Mutations in an antibody Fv against ribosomal protein bL20

The target is large ribosomal subunit protein bL20 from Coxiella burnetii.

Target sequence: MPRVKRGVTARARHKKVLTKAKGYYGARSRVFRVAKQAVIKAAQYAYRDRKQRKRQFRALWIVRINAAAREHGLSYSRLINGLMKASVAIDRKNLAELAVYDKAAFGKLAEKAKQALGG

Starting Fv, with VH and VL each numbered sequentially: VH: EVQLVESGAEVKKPGSSVKVSCKASGYNFNSYFLHWVRQAPGQGLEWMGGILPIVESAYYAQKFQGRVTITADESTSTAYMELSSLRSEDTAVYYCARVYGGSGTALDVWGQGTTVTVSS VL: QSALTQPASVSGSLGQSVTISCTGTSSNVGRYDVVSWYQQHPGKAPNLMIYEGNRMSGVSNRFSGSKSGNTASLTISGLQAEDEADYYCSSKAGFMEIVFGGGTKLTVL

Predicted structure:
Amino acid sequence: MPRVKRGVTARARHKKVLTKAKGYYGARSRVFRVAKQAVIKAAQYAYRDRKQRKRQFRALWIVRINAAAREHGLSYSRLINGLMKASVAIDRKNLAELAVYDKAAFGKLAEKAKQALGG
Amino acid sequence: EVQLVESGAEVKKPGSSVKVSCKASGYNFNSYFLHWVRQAPGQGLEWMGGILPIVESAYYAQKFQGRVTITADESTSTAYMELSSLRSEDTAVYYCARVYGGSGTALDVWGQGTTVTVSS
Amino acid sequence: QSALTQPASVSGSLGQSVTISCTGTSSNVGRYDVVSWYQQHPGKAPNLMIYEGNRMSGVSNRFSGSKSGNTASLTISGLQAEDEADYYCSSKAGFMEIVFGGGTKLTVL
Repeated sequence: MPRVKRGVTARARHKKVLTKAKGYYGARSRVFRVAKQAVIKAAQYAYRDRKQRKRQFRALWIVRINAAAREHGLSYSRLINGLMKASVAIDRKNLAELAVYDKAAFGKLAEKAKQALGG
Repeated sequence: EVQLVESGAEVKKPGSSVKVSCKASGYNFNSYFLHWVRQAPGQGLEWMGGILPIVESAYYAQKFQGRVTITADESTSTAYMELSSLRSEDTAVYYCARVYGGSGTALDVWGQGTTVTVSS
Repeated sequence: QSALTQPASVSGSLGQSVTISCTGTSSNVGRYDVVSWYQQHPGKAPNLMIYEGNRMSGVSNRFSGSKSGNTASLTISGLQAEDEADYYCSSKAGFMEIVFGGGTKLTVL
């Protein structure tokens, strides 16, 4: 639906549009430009929406990890720093899943993080 | 350099068990997820399960739940996969593979594969 | 019965480009943004090429990955003879769960 029908956009077609009463090139060029701009805008919206969803997912992971870490006397930041000092190679996505689906394993990671932090 | 070295090929009878080892070197074995993936002759890759050695937690594909046991020995930096009640369709190459740090499921280092043949 | 659908084979001439698709569902490819691509030469273990759209160290920039909705794609430009291999995609499919595509044999003509 990138092509605007002439009846639907009567006012735009009427005056503000770059109307050229010449052969098929003029009219076709104007319609093509509008359609091209619509495709570009749709791609920009899709890209923006993907970035926004990614940020929302990360925020949810952090909330889940933080809640579980607090049960073990740690903040999110201290847990992450402790795991980094212990060289534990786990991403936030998997860590959040452990917090929800395997509390015993999360608790062991929290203990390893505490030990790496020195207490 | 990071390496995973698996135990040698095995020939087994139906109904028996096999235990494949995977010795890690060149990295902190305890701190990375390690997975087992098999490939039947002429077929694709099939995930079986994995383990995080530092917490000794193992996770299994539903298809193998109850037949597979994955363990790790921190002192020798070695993971094990044991598959019981073997059938002819379990004939495959069995790989161990490490999850790339910072990735959710990407397997960046693979063992050479262990051929397990199940025949009468 | 692989969880991810790949074409069984794809071919291209030297120097051209090919794209291999990997179609899953909203429960895996569409959900997690955790798709990886592996190259496997005969008799060898799989080799990780792309993870989450990023190239592994040492992988040629001729290889690129992308994803839209439930479909991930591997594009190989400037085809060379050594690119002839089997290619597998994988996706996260749940808690600690990985699913693979059925594999695509790439033939370089």

Every structure and effect described here is a computed prediction, not a measurement.

1. Q: What do VH G102→Y and VH S103→Q do to the starting design? A: Computed binding stays about level. Both original residues only graze target D91, with S103 also near N94. The tyrosine lies against target K54, W61, D91 and K93 and makes a backbone hydrogen bond to D91, while the glutamine rests on K93. The added contact brings no clear benefit, so the start remains the working design.

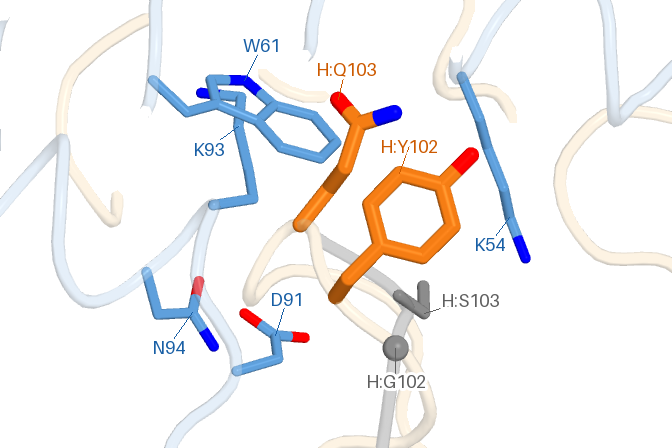
VH G102→Y and S103→Q near target K54, W61, D91, K93 and N94, with old side chains gray (overlaid on the new pose), new ones orange and target residues blue. These views use one predicted model apiece and draw its polar contacts as dashes; a bond that most other predictions lack is treated as absent in the text.

2. Q: How does a variant with VL V34→G and VL F95→I fare? A: Predicted affinity falls. Glycine gives up the valine's contact with target K93. The phenylalanine spans target E97, L98 and Y101, whereas isoleucine reaches only Y101. Thinner packing along this helix plausibly outweighs the backbone hydrogen bonds gained elsewhere. Neither mutation is kept.

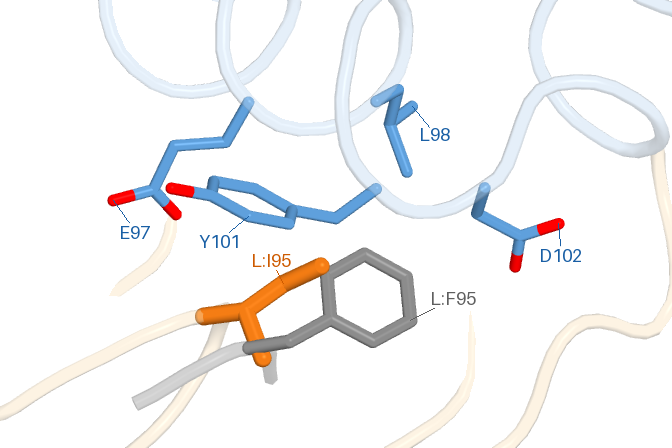
VL F95→I beside target E97, L98, Y101 and D102.

3. Q: What follows from VH Y32→F together with VH V55→Y? A: Computed binding goes down sharply, and the pair is dropped. In the working design, VH Y32 touches target A89, and VH V55 sits against target K108 and L109, with a backbone hydrogen bond to K108. The variant cannot be placed reliably on the target, so its contacts offer no explanation.

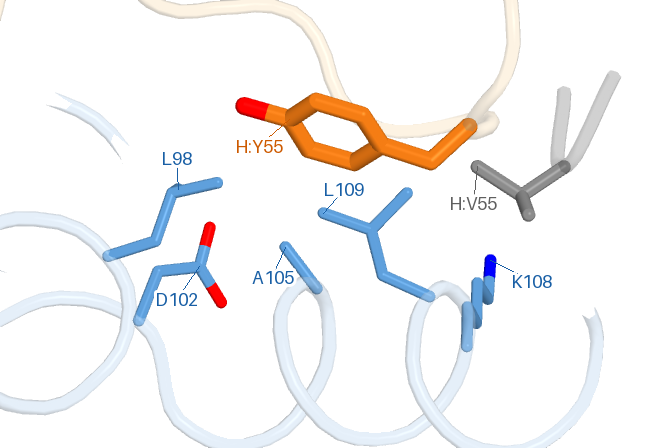
VH V55→Y with target L98, D102, A105, K108 and L109.

4. Q: What is the effect of VH V55→I with VH S57→T? A: Predicted affinity rises greatly. Isoleucine retains the valine's packing against target K108 and L109 and extends it to A105, though the backbone hydrogen bond to K108 goes. Threonine also settles on A105, which serine only brushes. Elsewhere, VH G102 and S103 gain backbone hydrogen bonds to target D91 and N94. Each mutation adds one carbon, and together they probably fill the space along the helix better. This variant becomes the working design.

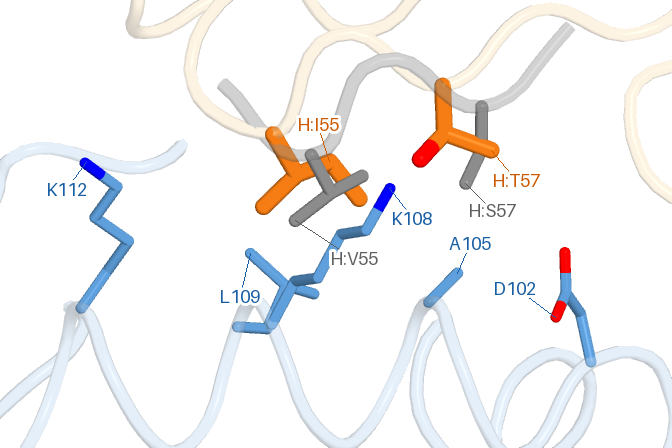
VH V55→I and S57→T beside target D102, A105, K108, L109 and K112.

5. Q: What happens with VH G104→L and VL V34→D? A: The predicted effect is positive. Glycine hardly reaches target N94, but leucine lies against both N94 and the hydrophobic I90. Aspartate turns the valine's now marginal contact with target K93 into a salt bridge. VH F33 loses contact with I90, and VH S103 its hydrogen bond to N94. The gain could come from the new packing, the charge pair or both. Both mutations are carried forward.

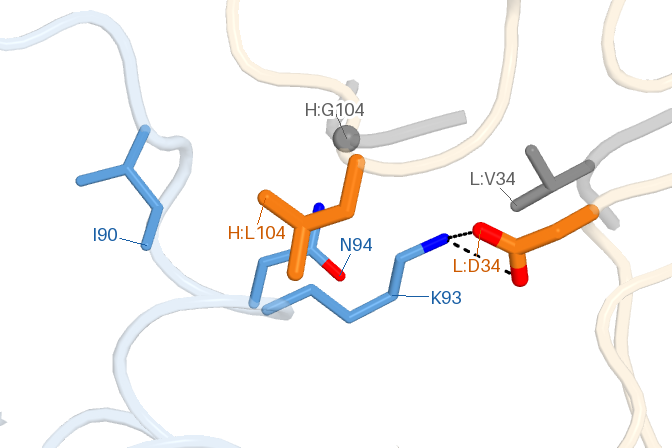
VH G104→L and VL V34→D with target I90, K93 and N94.

6. Q: How do VH L104→H and VL K92→Y compare with the working design? A: The variant is far less likely to bind, by the model. Histidine hydrogen-bonds to target N94 but lacks the leucine's contact with I90. Tyrosine replaces the lysine's salt bridge to target E97 with a hydrogen bond and packing. The binder also shifts, losing the backbone pairing of VH S31 with target A89 and of VH G102 with target D91. Either mutation could be responsible, and neither is kept.

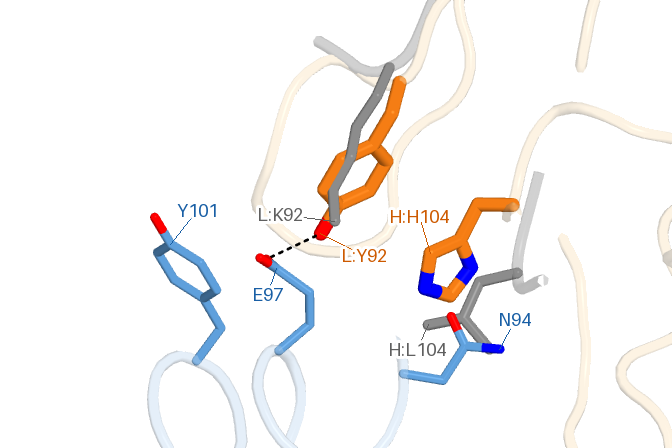
VH L104→H and VL K92→Y near target N94, E97 and Y101, with the old binder overlaid on the new pose.

7. Q: What comes of VH N28→I plus VL F95→V? A: Predicted affinity is about the same. Either residue at VH 28 only skims target S87. Of the phenylalanine's contacts with target E97, L98, Y101 and D102, valine retains just Y101. New hydrogen bonds elsewhere, to target K108, E97 and N94, may make up the difference. The working design is unchanged.

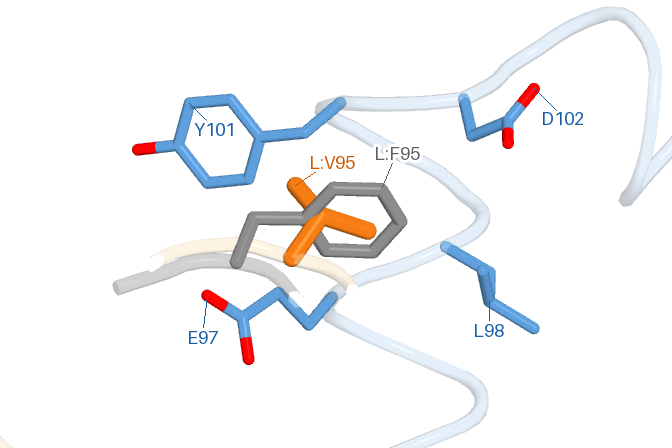
VL F95→V beside target E97, L98, Y101 and D102.

8. Q: What do VH Y32→I and VH G102→Y do together? A: The predicted effect is roughly neutral. Isoleucine largely withdraws from target A89, where the old tyrosine rests. The new tyrosine at VH 102 covers target A89, I90 and D91, but the glycine's backbone hydrogen bonds to D91 and N94 disappear. Gains and losses seem to cancel, and the pair is not adopted.

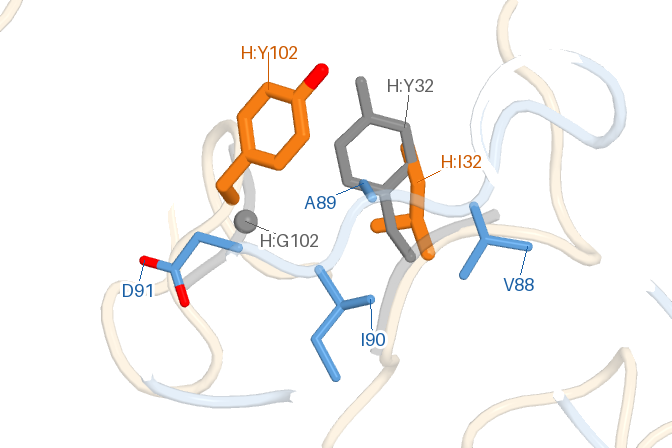
VH G102→Y and Y32→I near target V88, A89, I90 and D91.

9. Q: How does VL F95→V fare when paired with VH F33→A? A: Computed binding goes up. Neither residue at VH 33 has a lasting contact with the target. Valine holds target E97 and L98 while giving up Y101 and D102, and hydrogen bonds form from VH T57 to target K108, VL R31 to Y101 and VL Y32 to E97. Smaller side chains may let the loops settle differently, but valine brings no net gain in variant 7, so it cannot take the credit alone. Both mutations join the working design.

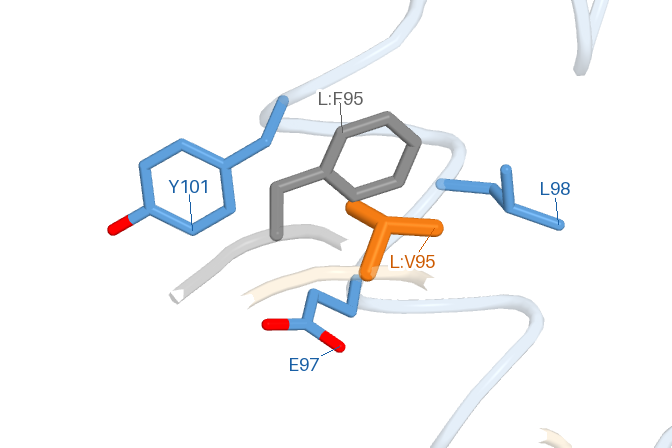
VL F95→V near target E97, L98 and Y101, with the old binder overlaid on the new pose.

10. Q: What is the result of VH S31→Y with VH Y59→K? A: The pair is predicted to diminish binding severely and is discarded. Serine hydrogen-bonds to the backbone of target S87; tyrosine also bonds to that residue, presses against it and preserves the backbone pairing with A89. Lysine swaps a hydrogen bond and packing at target D102 for a salt bridge. These local contacts hardly explain the drop, although VH T57 loses its bond to target K108 and VH L104 leaves I90.

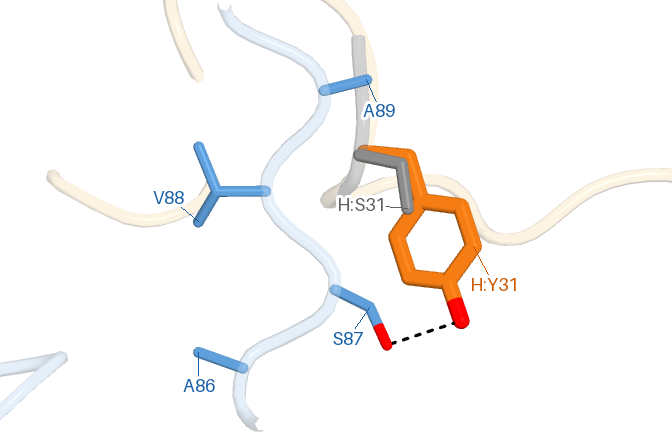
VH S31→Y beside target A86, S87, V88 and A89.

11. Q: What about VL D33→N and VL V95→I? A: Computed binding hardly moves. VL 33 has no stable target contact either way. Isoleucine adds target Y101 and D102 to the valine's E97 and L98, but VH Y59 stops packing against D102 and VL R31 loses its bond to Y101. The larger side chain may simply take over surface from its neighbours. The working design stands.

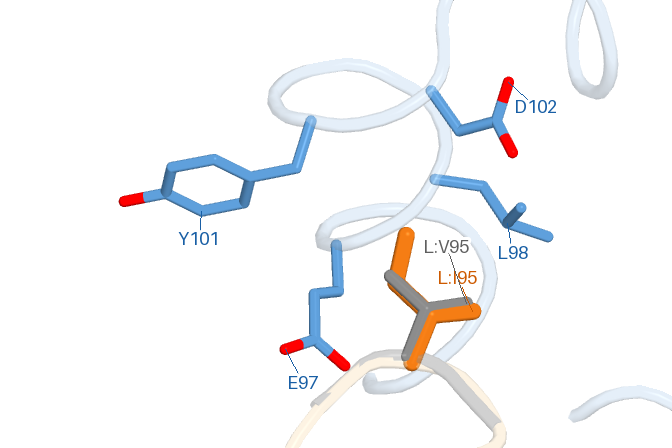
VL V95→I near target E97, L98, Y101 and D102, with the old binder overlaid on the new pose.

12. Q: How does the design respond to VH A33→P and VL G53→N? A: The predicted effect is negative, so neither is retained. Neither position steadily touches the target before or after, which leaves the result unexplained by contacts. Adding proline or removing glycine restricts a backbone, so an effect on loop shape is possible.

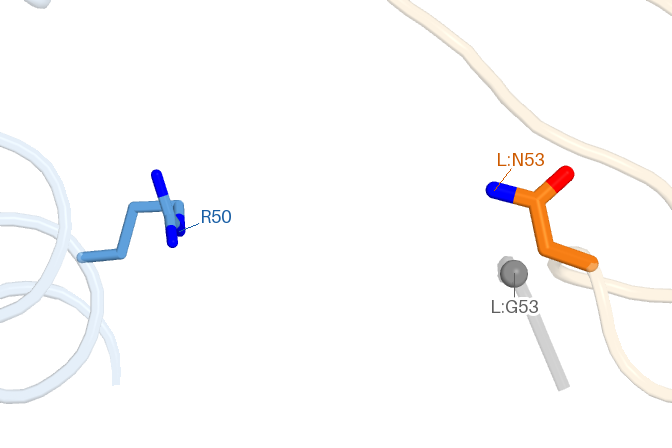
VL G53→N with target R50.

13. Q: What do VH Y32→W and VH I55→Y bring? A: Predicted affinity falls steeply, and both are rejected. Tryptophan still meets target A89, and tyrosine meets the same A105, K108 and L109 as isoleucine. Packing is lost elsewhere, between VH Y59 and target D102 and between VL Y32 and target E97. Together with variant 3, this suggests that tyrosine is too bulky at VH 55, though both variants also alter VH 32.

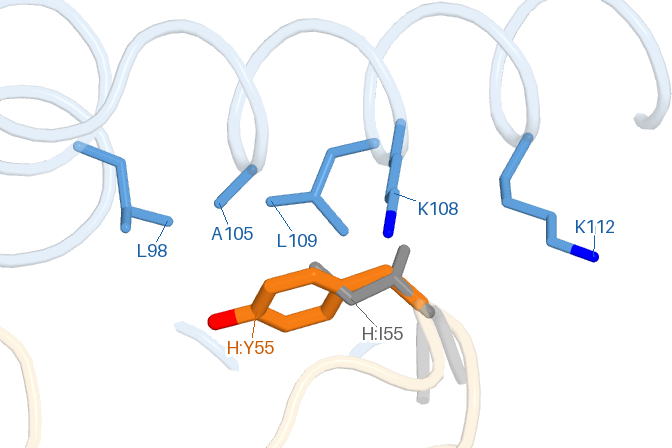
VH I55→Y beside target L98, A105, K108, L109 and K112.

14. Q: What happens when VH N28→S accompanies VL G53→W? A: The variant is about as likely to bind, by the model. Serine, like asparagine, merely grazes target S87. Tryptophan reaches target R50, where glycine has no steady contact, but this addition outside the main site appears to count for little. Neither mutation is taken up.

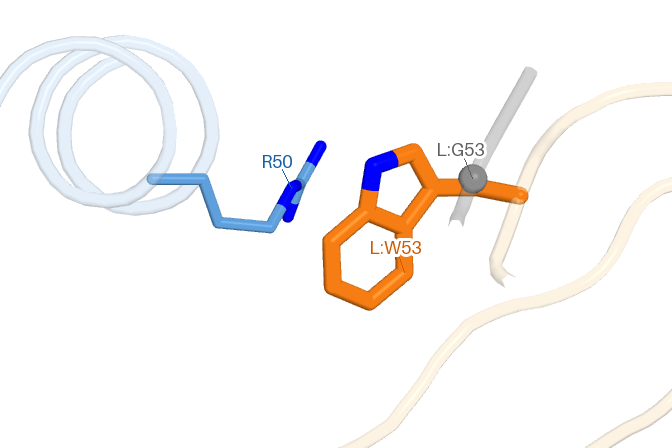
VL G53→W with target R50.

15. Q: What is the effect of VL D33→N with VL K92→S? A: Predicted affinity holds roughly steady. Asparagine just reaches target K93, while serine loses the lysine's hydrogen bond to target N94 and salt bridge to E97. The bridge from VL D34 to K93 also goes. However, VL R31 now pairs with E97 and lies against target Y101, which may compensate. The working design stays as it is.

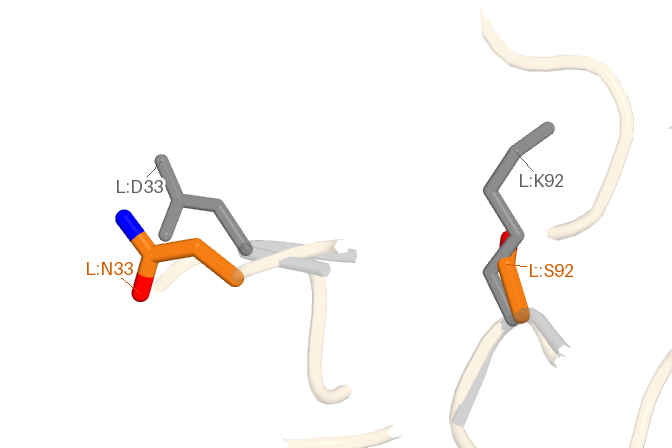
VL K92→S and D33→N, with the old binder overlaid on the new pose and no target residue close enough to draw.

16. Q: How does VH G102→Y fare alongside VH G101→K? A: Computed binding goes down. Lysine, like the glycine it replaces, scarcely meets target A89. Tyrosine keeps the backbone hydrogen bonds to target D91 and N94 and adds packing against A89, I90 and D91, so the contacts do not explain the loss. Since this tyrosine is tolerated in variants 1 and 8, the lysine or the combination is the likelier cause. Both glycines stay.

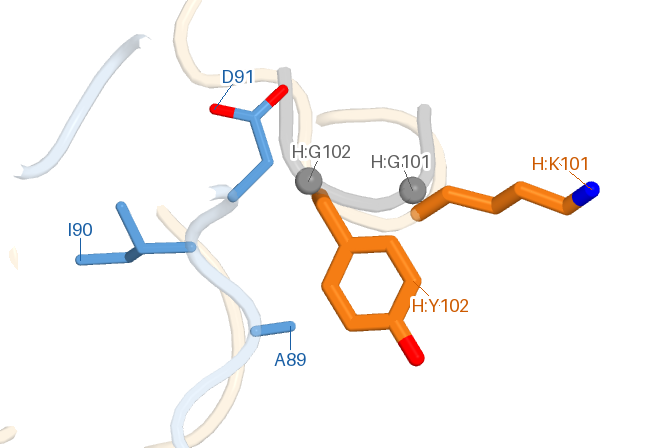
VH G102→Y and G101→K near target A89, I90 and D91.

17. Q: What follows from VH T57→E with VH Y59→K? A: There is little predicted effect, and the pair is left out. Glutamate replaces the threonine's hydrogen bond to target K108 with a salt bridge and touches A105, but it sits near the like-charged target D102. Lysine bridges to D102 in place of the tyrosine's hydrogen bond and packing. Repulsion and lost ring packing may offset the new charge pairs.

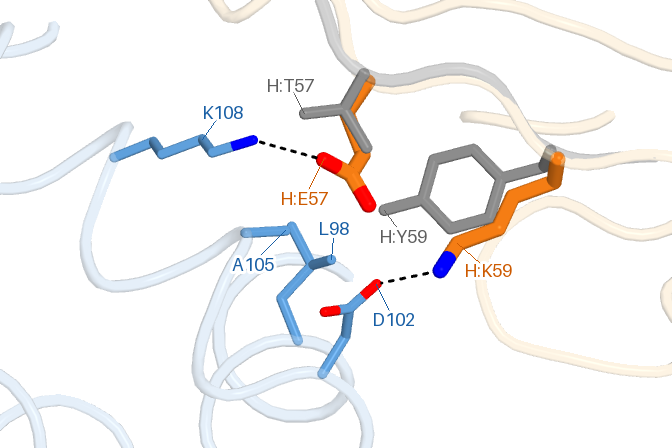
VH T57→E and Y59→K beside target L98, D102, A105 and K108.

18. Q: What comes of VH S31→Y plus VL D33→E? A: The variant is less likely to bind, by the model, and is set aside. VL 33 still has no steady target contact. Tyrosine again adds packing at target S87 and retains the serine's backbone pairing with A89, while VL R31 loses its bond to target Y101. Variant 10 shares this tyrosine and also declines, so VH 31 may need a small residue, though the mutation is never tested alone.

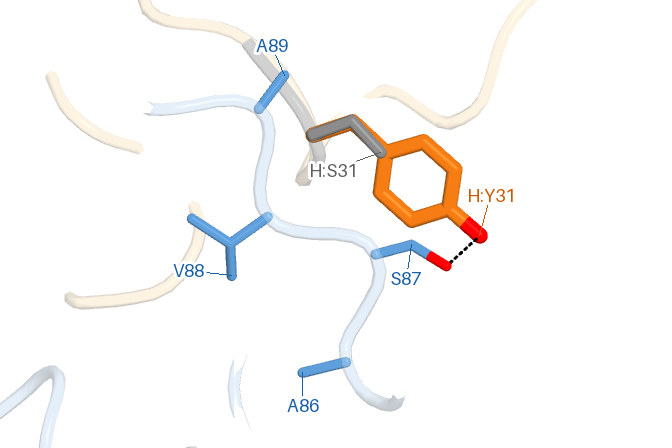
VH S31→Y with target A86, S87, V88 and A89.

19. Q: What do VH I54→V and VH S103→D do? A: Computed binding is essentially unchanged. Valine covers target V88 and K112 as isoleucine does. Serine only brushes target D91 and N94, whereas aspartate puts a like charge near D91, and VH G102 loses its hydrogen bond to N94. These changes appear to be tolerated, but the working design is retained.

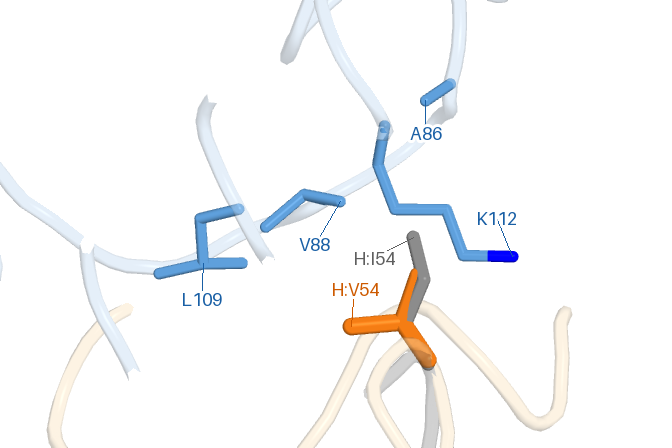
VH I54→V beside target A86, V88, L109 and K112.

The best design overall is variant 9, which has a confidently modelled interface and far higher predicted affinity than the start. It carries VH F33→A, V55→I, S57→T and G104→L, with VL V34→D and F95→V.

Final sequence: VH: EVQLVESGAEVKKPGSSVKVSCKASGYNFNSYALHWVRQAPGQGLEWMGGILPIIETAYYAQKFQGRVTITADESTSTAYMELSSLRSEDTAVYYCARVYGGSLTALDVWGQGTTVTVSS VL: QSALTQPASVSGSLGQSVTISCTGTSSNVGRYDDVSWYQQHPGKAPNLMIYEGNRMSGVSNRFSGSKSGNTASLTISGLQAEDEADYYCSSKAGVMEIVFGGGTKLTVL

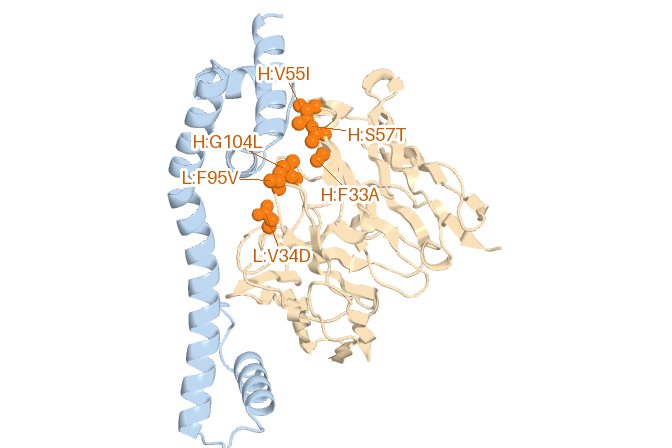
The whole final complex, with the target pale blue, the binder pale orange and side chains that differ from the start as orange spheres.

The predictions favor medium-sized aliphatic side chains on this target: VH I55 against target A105, K108 and L109, isoleucine or valine at VH 54 against V88 and K112, VH L104 against I90 and N94, and VL V95 against E97 and L98. VH S31 and G102 pair backbone to backbone with target loop residues A89 and D91, while VH Y32 rests on A89.

Around this packing, they favor complementary polar groups. VL D34 and E52 bridge to target K93, VL K92 and Y32 engage target E97, and VH T57, VH Y59 and VL R31 hydrogen-bond to target K108, D102 and Y101, respectively. Some of these can be traded when another partner steps in, and extra contacts alone need not raise predicted affinity.

Because every variant changes two residues, warnings about single positions are inferences. The predictions argue most consistently against tyrosine at VH 31 or VH 55. They also disfavor the pairs VH H104 with VL Y92, VL G34 with VL I95, VH P33 with VL N53, and VH K101 with VH Y102.